# Side-chain swaps in a minibinder against a secreted actinomycete protein

A tryptophan on one strand of the target, a secreted protein from Actinomycetes, offered its broad ring to the first helix of a 63-residue minibinder. All structures and outcomes described here were computed, and none was tested in the laboratory.

Target sequence: MKRLAAASAGALTIAALIAPAHASAAANSATTSIPVDPATSIEMHVNANCVAAENRCFFDTTANLLTPDGPIGFPGDTWARQTITLRSSSRDTWQEASYSAPAGNPRETKGANHENVLSKMYRALNNVEISITYFGGGPIERFKADGDSVPTDWTYGRPDTKSNFYACSQIQVVYGGVNLTTPTACAQTTFS

Starting binder: SRKQKFRKLMIRLKKLYDAGKLDPGKPMRFLEKDDEGETALFEVIPRMKDGEIRLEIDVIAEN

Co-folded model of the target and the binder:
Amino acid sequence: MKRLAAASAGALTIAALIAPAHASAAANSATTSIPVDPATSIEMHVNANCVAAENRCFFDTTANLLTPDGPIGFPGDTWARQTITLRSSSRDTWQEASYSAPAGNPRETKGANHENVLSKMYRALNNVEISITYFGGGPIERFKADGDSVPTDWTYGRPDTKSNFYACSQIQVVYGGVNLTTPTACAQTTFS
Amino acid sequence: SRKQKFRKLMIRLKKLYDAGKLDPGKPMRFLEKDDEGETALFEVIPRMKDGEIRLEIDVIAEN
């Protein structure tokens, strides 16, 4: 109960909230969610990892329903639209990127259609956007995407391994009685 | 390689953007040459979305 306790009883939680133990590690992964009902939510998960030896950043995303029995995919009548954005902290850096949607398919640099998972990649001056439209539901594997980027300096056309890399994603999910969009989840990482 | 030609293209496109010379909806064509002498012809269509220029880039010929 209470005692102040809420503060004290959450000893782990308070320490975790103010302790920086995993702040940088949590920076390379992010999850957002939005409730569907008291027992169910939509989650958007993002991970990012930059490998200095390869001058390359990797990202992956998963969207799922979270139920009392764990994470699952979406109902068969689902329409969904996911937006992934890749960027670096420097405005002098662009993303030489490719992706797979769903994960496990060959990398793409323009667009694809894999069993009614339609995707397209758009290049802006400082970022890349990957738009994925899902026609139909399925298992959680259907809602996984991944890819990689070589962040590249505009001035010299060389890899930029000094800037932070960000992979961000949100998903709008529509099925019977549900039309919800998650908050954007952003994973931030540096090269290691 | 195509990667080298693409990087040269992106550098050129940034310079055009900074000079205010990217017109949304107006196709442009660029011939880029890599250090081995191989060329690629790119077609670029700038698009405006949410106050941001997006670049639709296609390779329409290679040597």
């Amino acid at each position: 109960m209470k005692r102040l306790a809420a503060a004290s009883a959450g000893a782990l939680t308070i320490a975790a909230l103010i302790a920086p133990a995993h702040a940088s590690a949590a920076a390379n992964s992010a999850t957002t969610s939005i409730p569907v009902d008291p027992a169910t939510s939509i989650e958007m998960h993002v991970n990012a990892n930059c490998v200095a030896a390869e001058n390359r950043c990797f990202f992956d995303t998963t969207a799922n329903l979270l139920t009392p029995d764990g994470p699952i995919g979406f109902p068969g009548d689902t329409w969904a639209r996911q937006t992934i954005t890749l960027r670096s902290s420097s405005r002098d850096t662009w993303q030489e990127a490719s992706y797979s949607a769903p994960a496990g398919n060959p990398r793409e640099t323009k667009g694809a259609n894999h069993e009614n998972v339609l995707s397209k990649m758009y290049r802006a001056l400082n970022n890349v956007e990957i738009s994925i439209t899902y026609f139909g539901g399925g298992p959680i594997e259907r809602f996984k995407a991944d890819g990689d980027s070589v962040p590249t300096d505009w001035t010299y056309g060389r890899p930029d391994t000094k800037s932070n890399f960000y992979a961000c994603s949100q998903i709008q999910v529509v099925y019977g009685g549900v039309n919800l969009t998650t908050p954007t989840a952003c994973a931030q990482t540096t090269f290691s | 390689s195509r990667k080298q030609k693409f990087r040269k293209l992106m550098i050129r496109l940034k310079k055009l953007y900074d000079a205010g010379k990217l017109d949304p909806g107006k196709p442009m064509r660029f011939l880029e040459k890599d250090d081995e002498g191989e060329t690629a012809l790119f077609e670029v269509i700038p698009r405006m979305k949410d106050g941001e220029i997006r670049l639709e880039i296609d390779v329409i010929a290679e040597n």

That tryptophan, Trp94, touched Phe6, Arg7 and Met10 of the binder, whose third strand lay along target residues Tyr122 to Ala124. Each candidate was built from and compared with the reference, the best design so far, initially the starting binder.

## 1. R54Q

Arg54, on the binder's third strand, lay against target Tyr122 and formed a salt bridge with Glu129. The R54Q swap decreased predicted affinity and was dropped. The candidate could not be placed reliably on the target, but the shorter, neutral glutamine probably sacrificed both packing and charge pairing.

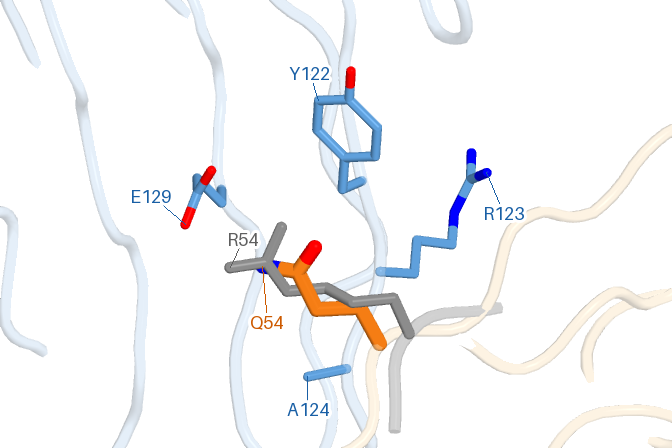
R54Q, with the old side chain in gray, the new one in orange, and target Tyr122, Arg123, Ala124 and Glu129 in blue. Each close-up shows one of several predicted models, with close polar atoms joined by dashes; the description keeps to bonds found in a majority of the models.

## 2. M10F+K14F

Phenylalanines replaced two residues of the binder's first helix: Met10, which touched target Trp94, and Lys14, which touched target Trp154. The pair greatly weakened the modelled interaction and was discarded. No dependable complex emerged. Rigid rings may have fitted poorly where flexible chains had lain, although neither swap could be blamed individually.

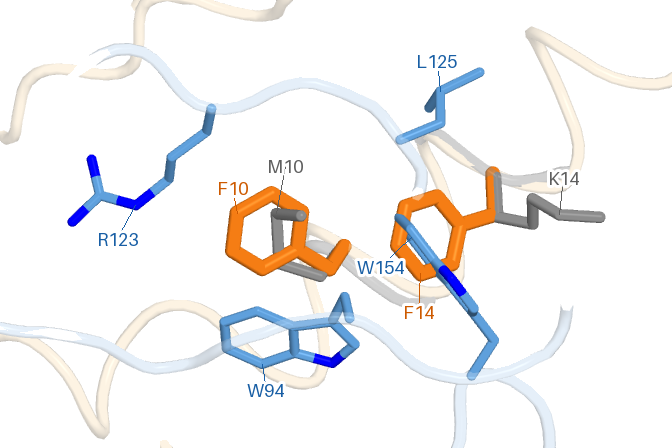
M10F+K14F laid onto the reference pose, near target Trp94, Arg123, Leu125 and Trp154.

## 3. M10V+E52W

This candidate changed binder Met10, beside target Trp94, and third-strand Glu52, which touched target Ala124 and hydrogen-bonded to Asn127. The swaps badly hurt predicted binding, so the reference stood. The binder's position was uncertain. Valine is short and poorly suited to helices, while tryptophan removed a hydrogen-bonding carboxylate, so either could have been responsible.

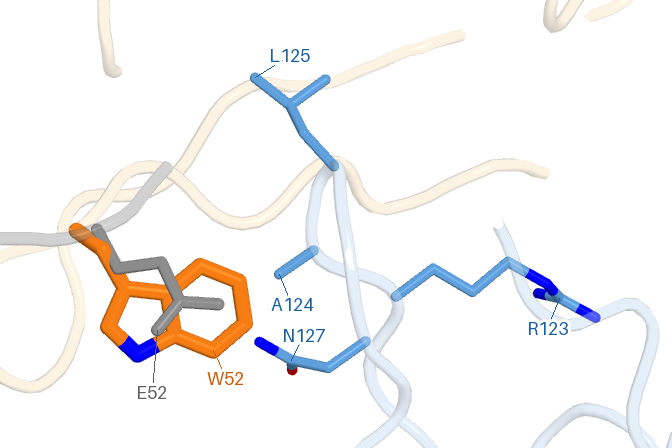
E52W laid onto the reference pose, near target Arg123, Ala124, Leu125 and Asn127.

## 4. K3R+L55F

Lys3, on the binder's first helix, sat near the similarly charged target Arg56, while Leu55, on the third strand, shared a backbone hydrogen bond with target Arg123. Under K3R+L55F, predicted affinity went up, and this candidate became the reference.

Arg3 remained near Arg56 but formed salt bridges with target Glu96 and Asp148, along with hydrogen bonds to the target backbone. Phe55 kept the bond to Arg123 and added contact with target Leu125. Arginine's broad, charged tip suits acidic neighbours, and a phenyl ring suits leucine, so this comparison alone could not divide the credit.

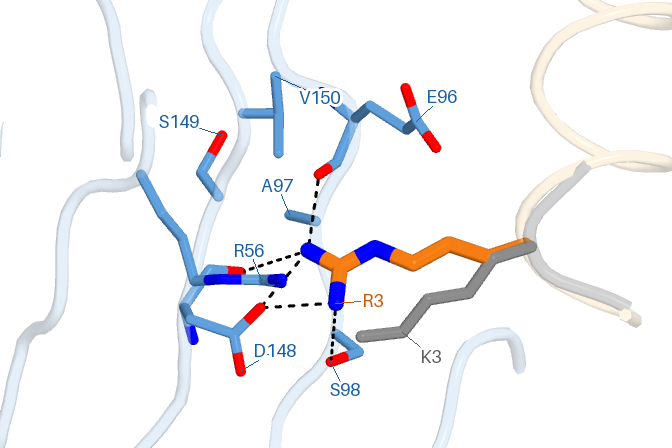
K3R, with the old binder laid onto the new pose, near target Arg56, Glu96, Ser98 and Asp148.

## 5. R54W

In the new reference, binder Arg54 rested on target Tyr122 and Ala124 and paired with Glu129. The R54W swap increased predicted affinity and was carried forward.

Trp54 spread across target Tyr122, Arg123, Ala124 and Glu129. The salt bridge disappeared, as did binder Glu52's hydrogen bond to Asn127 and binder Glu56's contact with Tyr122. Glutamine and tryptophan had both removed the charge, with opposite results, suggesting that a large, flat side chain could more than repay that loss through packing.

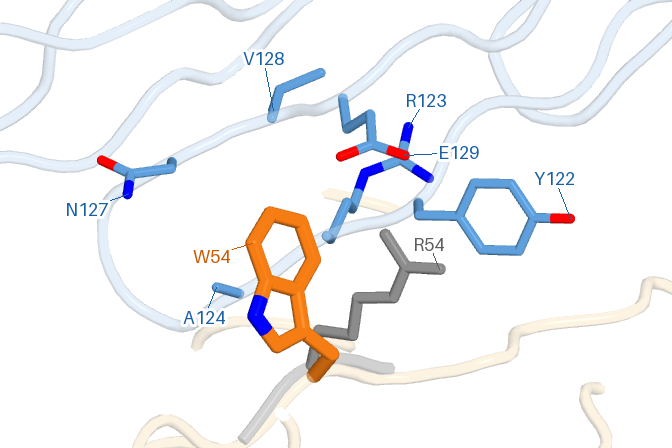
R54W beside target Tyr122, Arg123, Ala124, Asn127 and Glu129.

## 6. R2Y+F6M

On the binder's first helix, Arg2 grazed target Thr109, and Phe6 lay against Thr109 and Arg123. Together, R2Y+F6M sharply weakened the predicted interaction and were not kept. Tyr2 settled against target Thr109 and Lys110, whereas Met6 retained only Arg123. Losing the ring at position 6 may have outweighed the new contacts, but neither swap was tested alone.

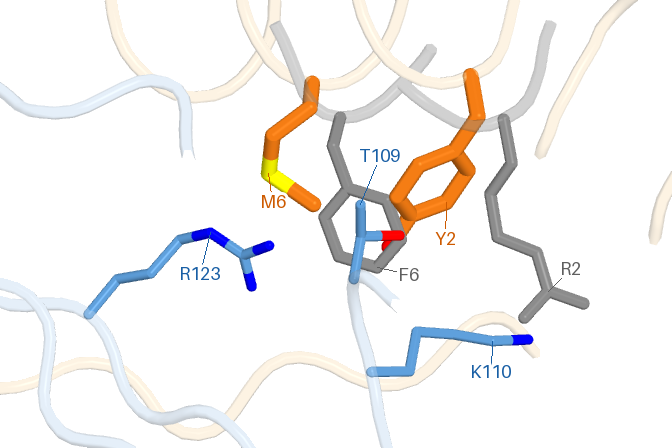
R2Y+F6M beside target Thr109, Lys110 and Arg123.

## 7. M10F

Binder Met10, now touching target Trp94 and Arg123, was changed by itself. M10F severely hurt computed binding, so methionine stayed.

Phe10 touched the same partners, but packing was lost elsewhere, between binder Arg3, Ile53 and Val59 and target Glu96, Leu125 and Lys110, respectively. The stiffer ring probably nudged the binder out of position, showing how a swap can preserve its own contacts while disturbing others.

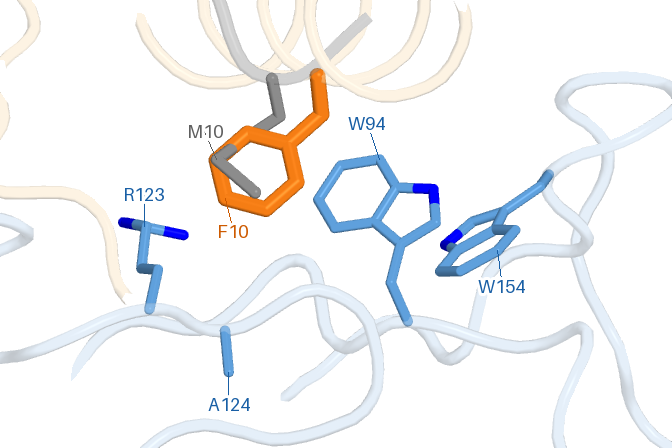
M10F beside target Trp94, Arg123, Ala124 and Trp154.

## 8. V59E

Val59, on the binder's third strand, leaned against target Lys110. Under V59E, predicted affinity went down, and valine was retained. Glu59 still touched Lys110 but formed no salt bridge, and binder Arg2 gained packing against target Thr109. The swap likely traded a nonpolar, strand-favoring residue for a charge that brought little in return.

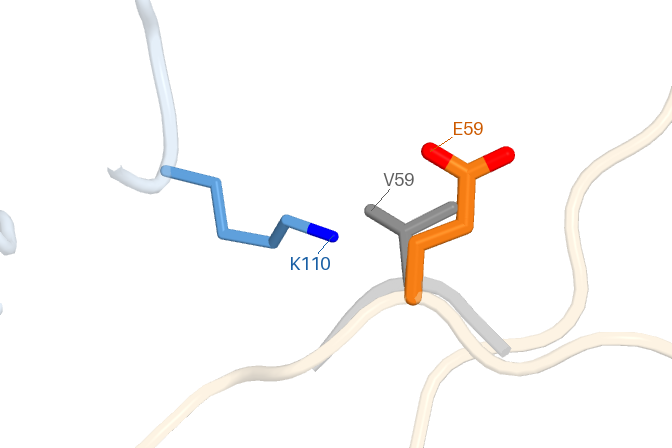
V59E beside target Lys110.

## 9. R3K

Binder Arg3 touched target Glu96 and Ala97, hydrogen-bonded to Ser98 and the Glu96 backbone, and paired with Asp148. Restoring lysine with R3K greatly decreased predicted affinity, leaving the reference unchanged.

Lys3 kept only the unfavorable proximity to target Arg56, while binder Phe6 and Val59 lost contact with target Thr109 and Lys110, respectively. This reversal isolated the value of Arg3. Both residues are positive, so the difference probably lay in arginine's reach and its ability to donate hydrogen bonds in several directions.

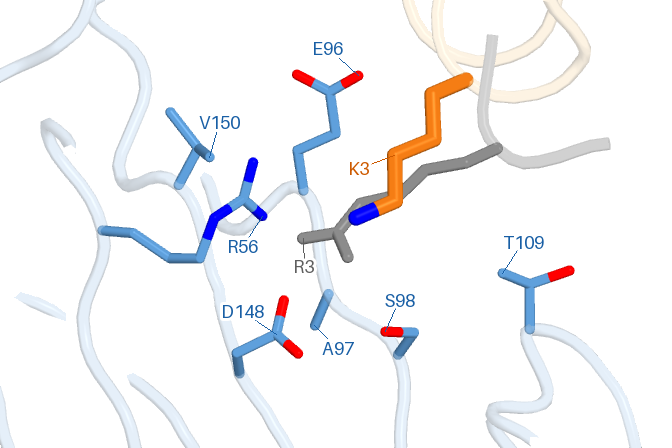
R3K among target Arg56, Glu96, Ala97, Ser98 and Asp148.

## 10. M10K

Lysine replaced binder Met10, which lay against target Trp94 and Arg123. M10K weakened the modelled interaction by a wide margin and was rejected. There was no trustworthy structure to inspect. Lysine is as flexible as methionine, but its charge would presumably be costly to bury, especially beside the positive Arg123.

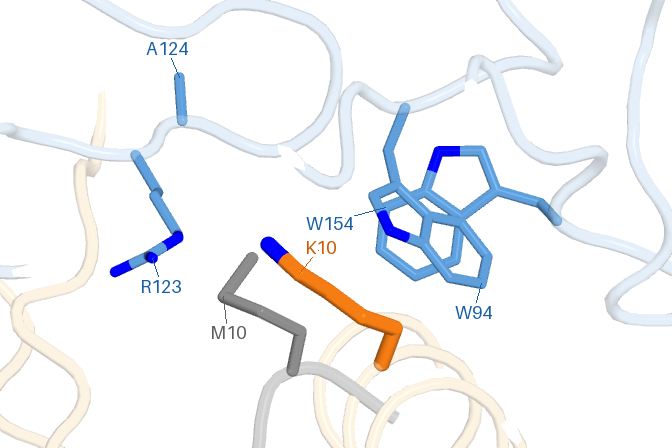
M10K near target Trp94, Arg123, Ala124 and Trp154.

## 11. R2Q+R3K

These swaps altered binder Arg2, which brushed target Thr109, and Arg3, which engaged target Glu96, Ala97, Ser98 and Asp148. They badly hurt predicted binding and were set aside.

Gln2 stayed at the edge of Thr109. Lys3 kept a salt bridge to Asp148 but lost arginine's hydrogen bonds and packing, and binder Ile53 parted from target Leu125. R3K alone had been very costly, so it could plausibly account for this result.

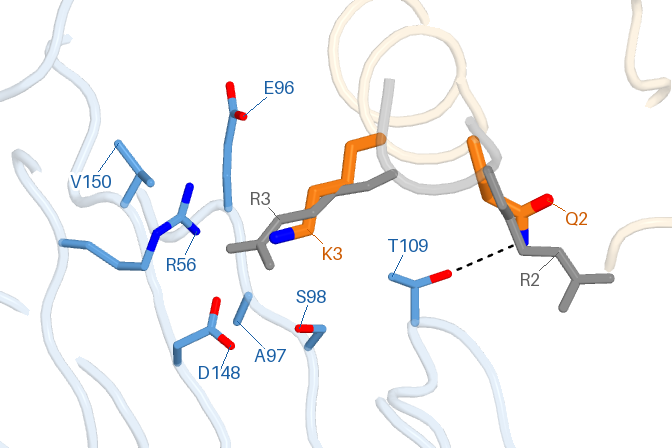
R2Q+R3K near target Arg56, Glu96, Ser98, Thr109 and Asp148.

## 12. K49Q

Lys49, on the binder's second strand, formed a salt bridge with target Glu129. Under K49Q, expected affinity fell steeply, so lysine remained. The candidate's binding geometry was unresolved. With Arg54 already replaced, neutralizing Lys49 may have left Glu129 without a positive partner on the binder.

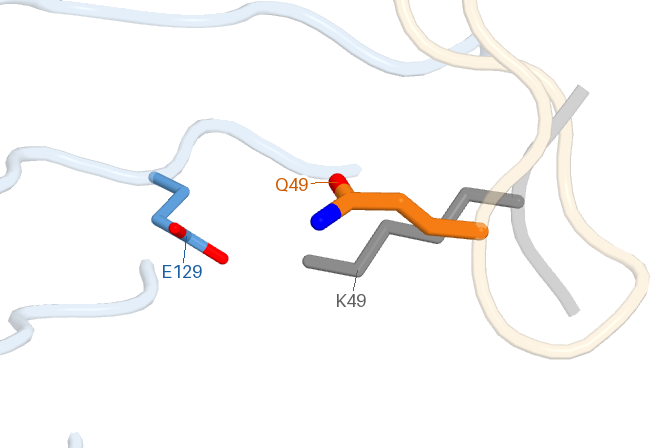
K49Q near target Glu129.

## 13. K14L+F55Y

Binder Lys14 touched target Leu125 and Trp154, while binder Phe55 touched Leu125 and bonded through its backbone to Arg123. K14L+F55Y greatly decreased predicted affinity and was not adopted. Without a reliable complex, the cause stayed open. Leucine may have lacked lysine's reach, or the tyrosine hydroxyl may have fitted poorly near the nonpolar Leu125.

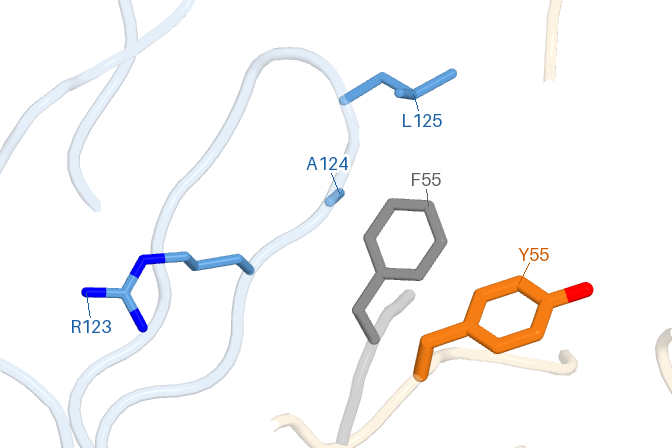
F55Y laid onto the reference pose, near target Arg123, Ala124 and Leu125.

## 14. R2L

Binder Arg2 made only glancing contact with target Thr109. R2L strengthened the predicted interaction, and the candidate became the reference.

Leu2 was just as peripheral, although neighbouring Arg3 gained contact with Thr109. The contacts therefore explained little. Leucine favors helices, and removing a charge from this very basic stretch may have helped seat Arg3.

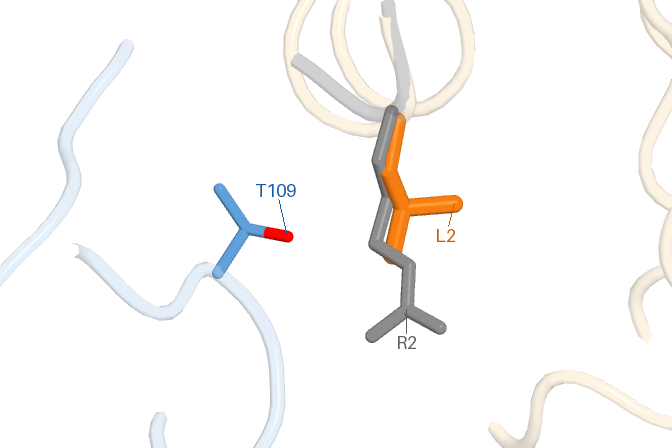
R2L beside target Thr109.

## 15. R3K

Lysine again replaced binder Arg3, which now formed salt bridges with target Glu96 and Asp148, hydrogen-bonded to Ser98 and the Glu96 backbone, and touched Ala97 and Thr109. The swap severely hurt predicted binding and was dropped.

Lys3 still touched Glu96 and paired with Asp148, and binder Trp54 gained contact with target Asn127. However, the hydrogen bonds and the Glu96 salt bridge vanished, again suggesting that positive charge alone was insufficient.

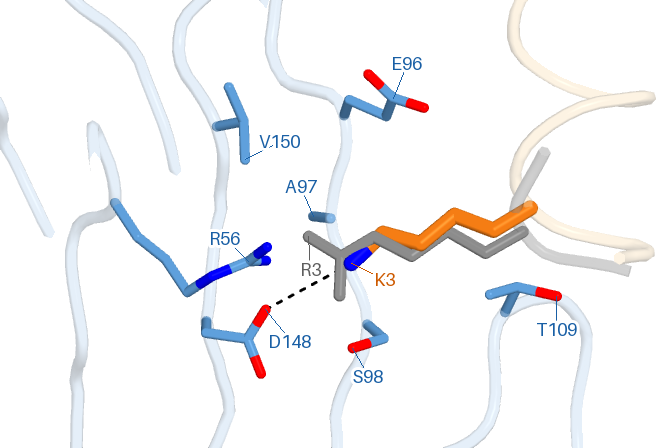
R3K among target Arg56, Glu96, Ala97, Ser98, Thr109 and Asp148.

## The resulting design

Candidate 14, carrying R2L+K3R+R54W+L55F, was the best overall. It was predicted to bind far better than the starting binder, and its interface was modelled with confidence.

Final binder: SLRQKFRKLMIRLKKLYDAGKLDPGKPMRFLEKDDEGETALFEVIPRMKDGEIWFEIDVIAEN

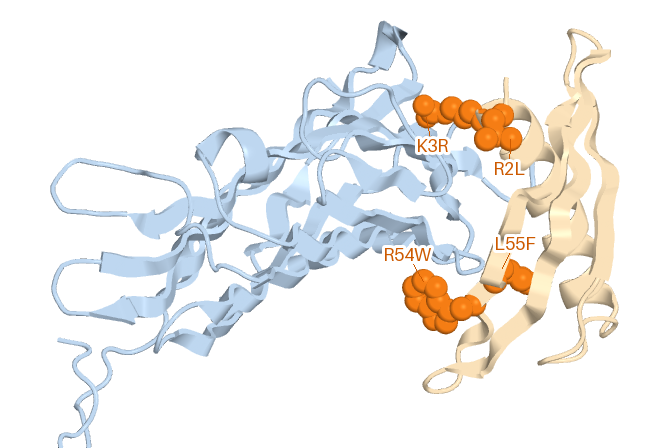
The final complex, with the target in pale blue, the binder in pale orange and the side chains changed by R2L+K3R+R54W+L55F as orange spheres.

## What the target wanted

On the binder's first helix, the predictions favored arginine at position 3, reaching target Glu96, Ser98 and Asp148, and flexible, uncharged methionine at position 10, against Trp94 and Arg123. Leucine was preferred to arginine at the peripheral position 2. Binder Phe6, Arg7, Lys14 and Tyr17 completed this face, though none was varied alone.

On the binder's strands, they favored a broad aromatic ring at position 54, over target Tyr122 to Ala124, and valine at position 59, beside Lys110. Binder Phe55 combined a backbone bond with packing against target Leu125, but its separate benefit was never established. Lysine was strongly preferred to glutamine at position 49, although its salt bridge was not among the final modelled contacts.

The predictions argued against lysine at binder position 3, phenylalanine or lysine at 10, glutamine at 49 or 54, and glutamate at 59. Matching a neighbour's charge or aromatic character was not enough: the favored side chains appeared also to need suitable shape and reach.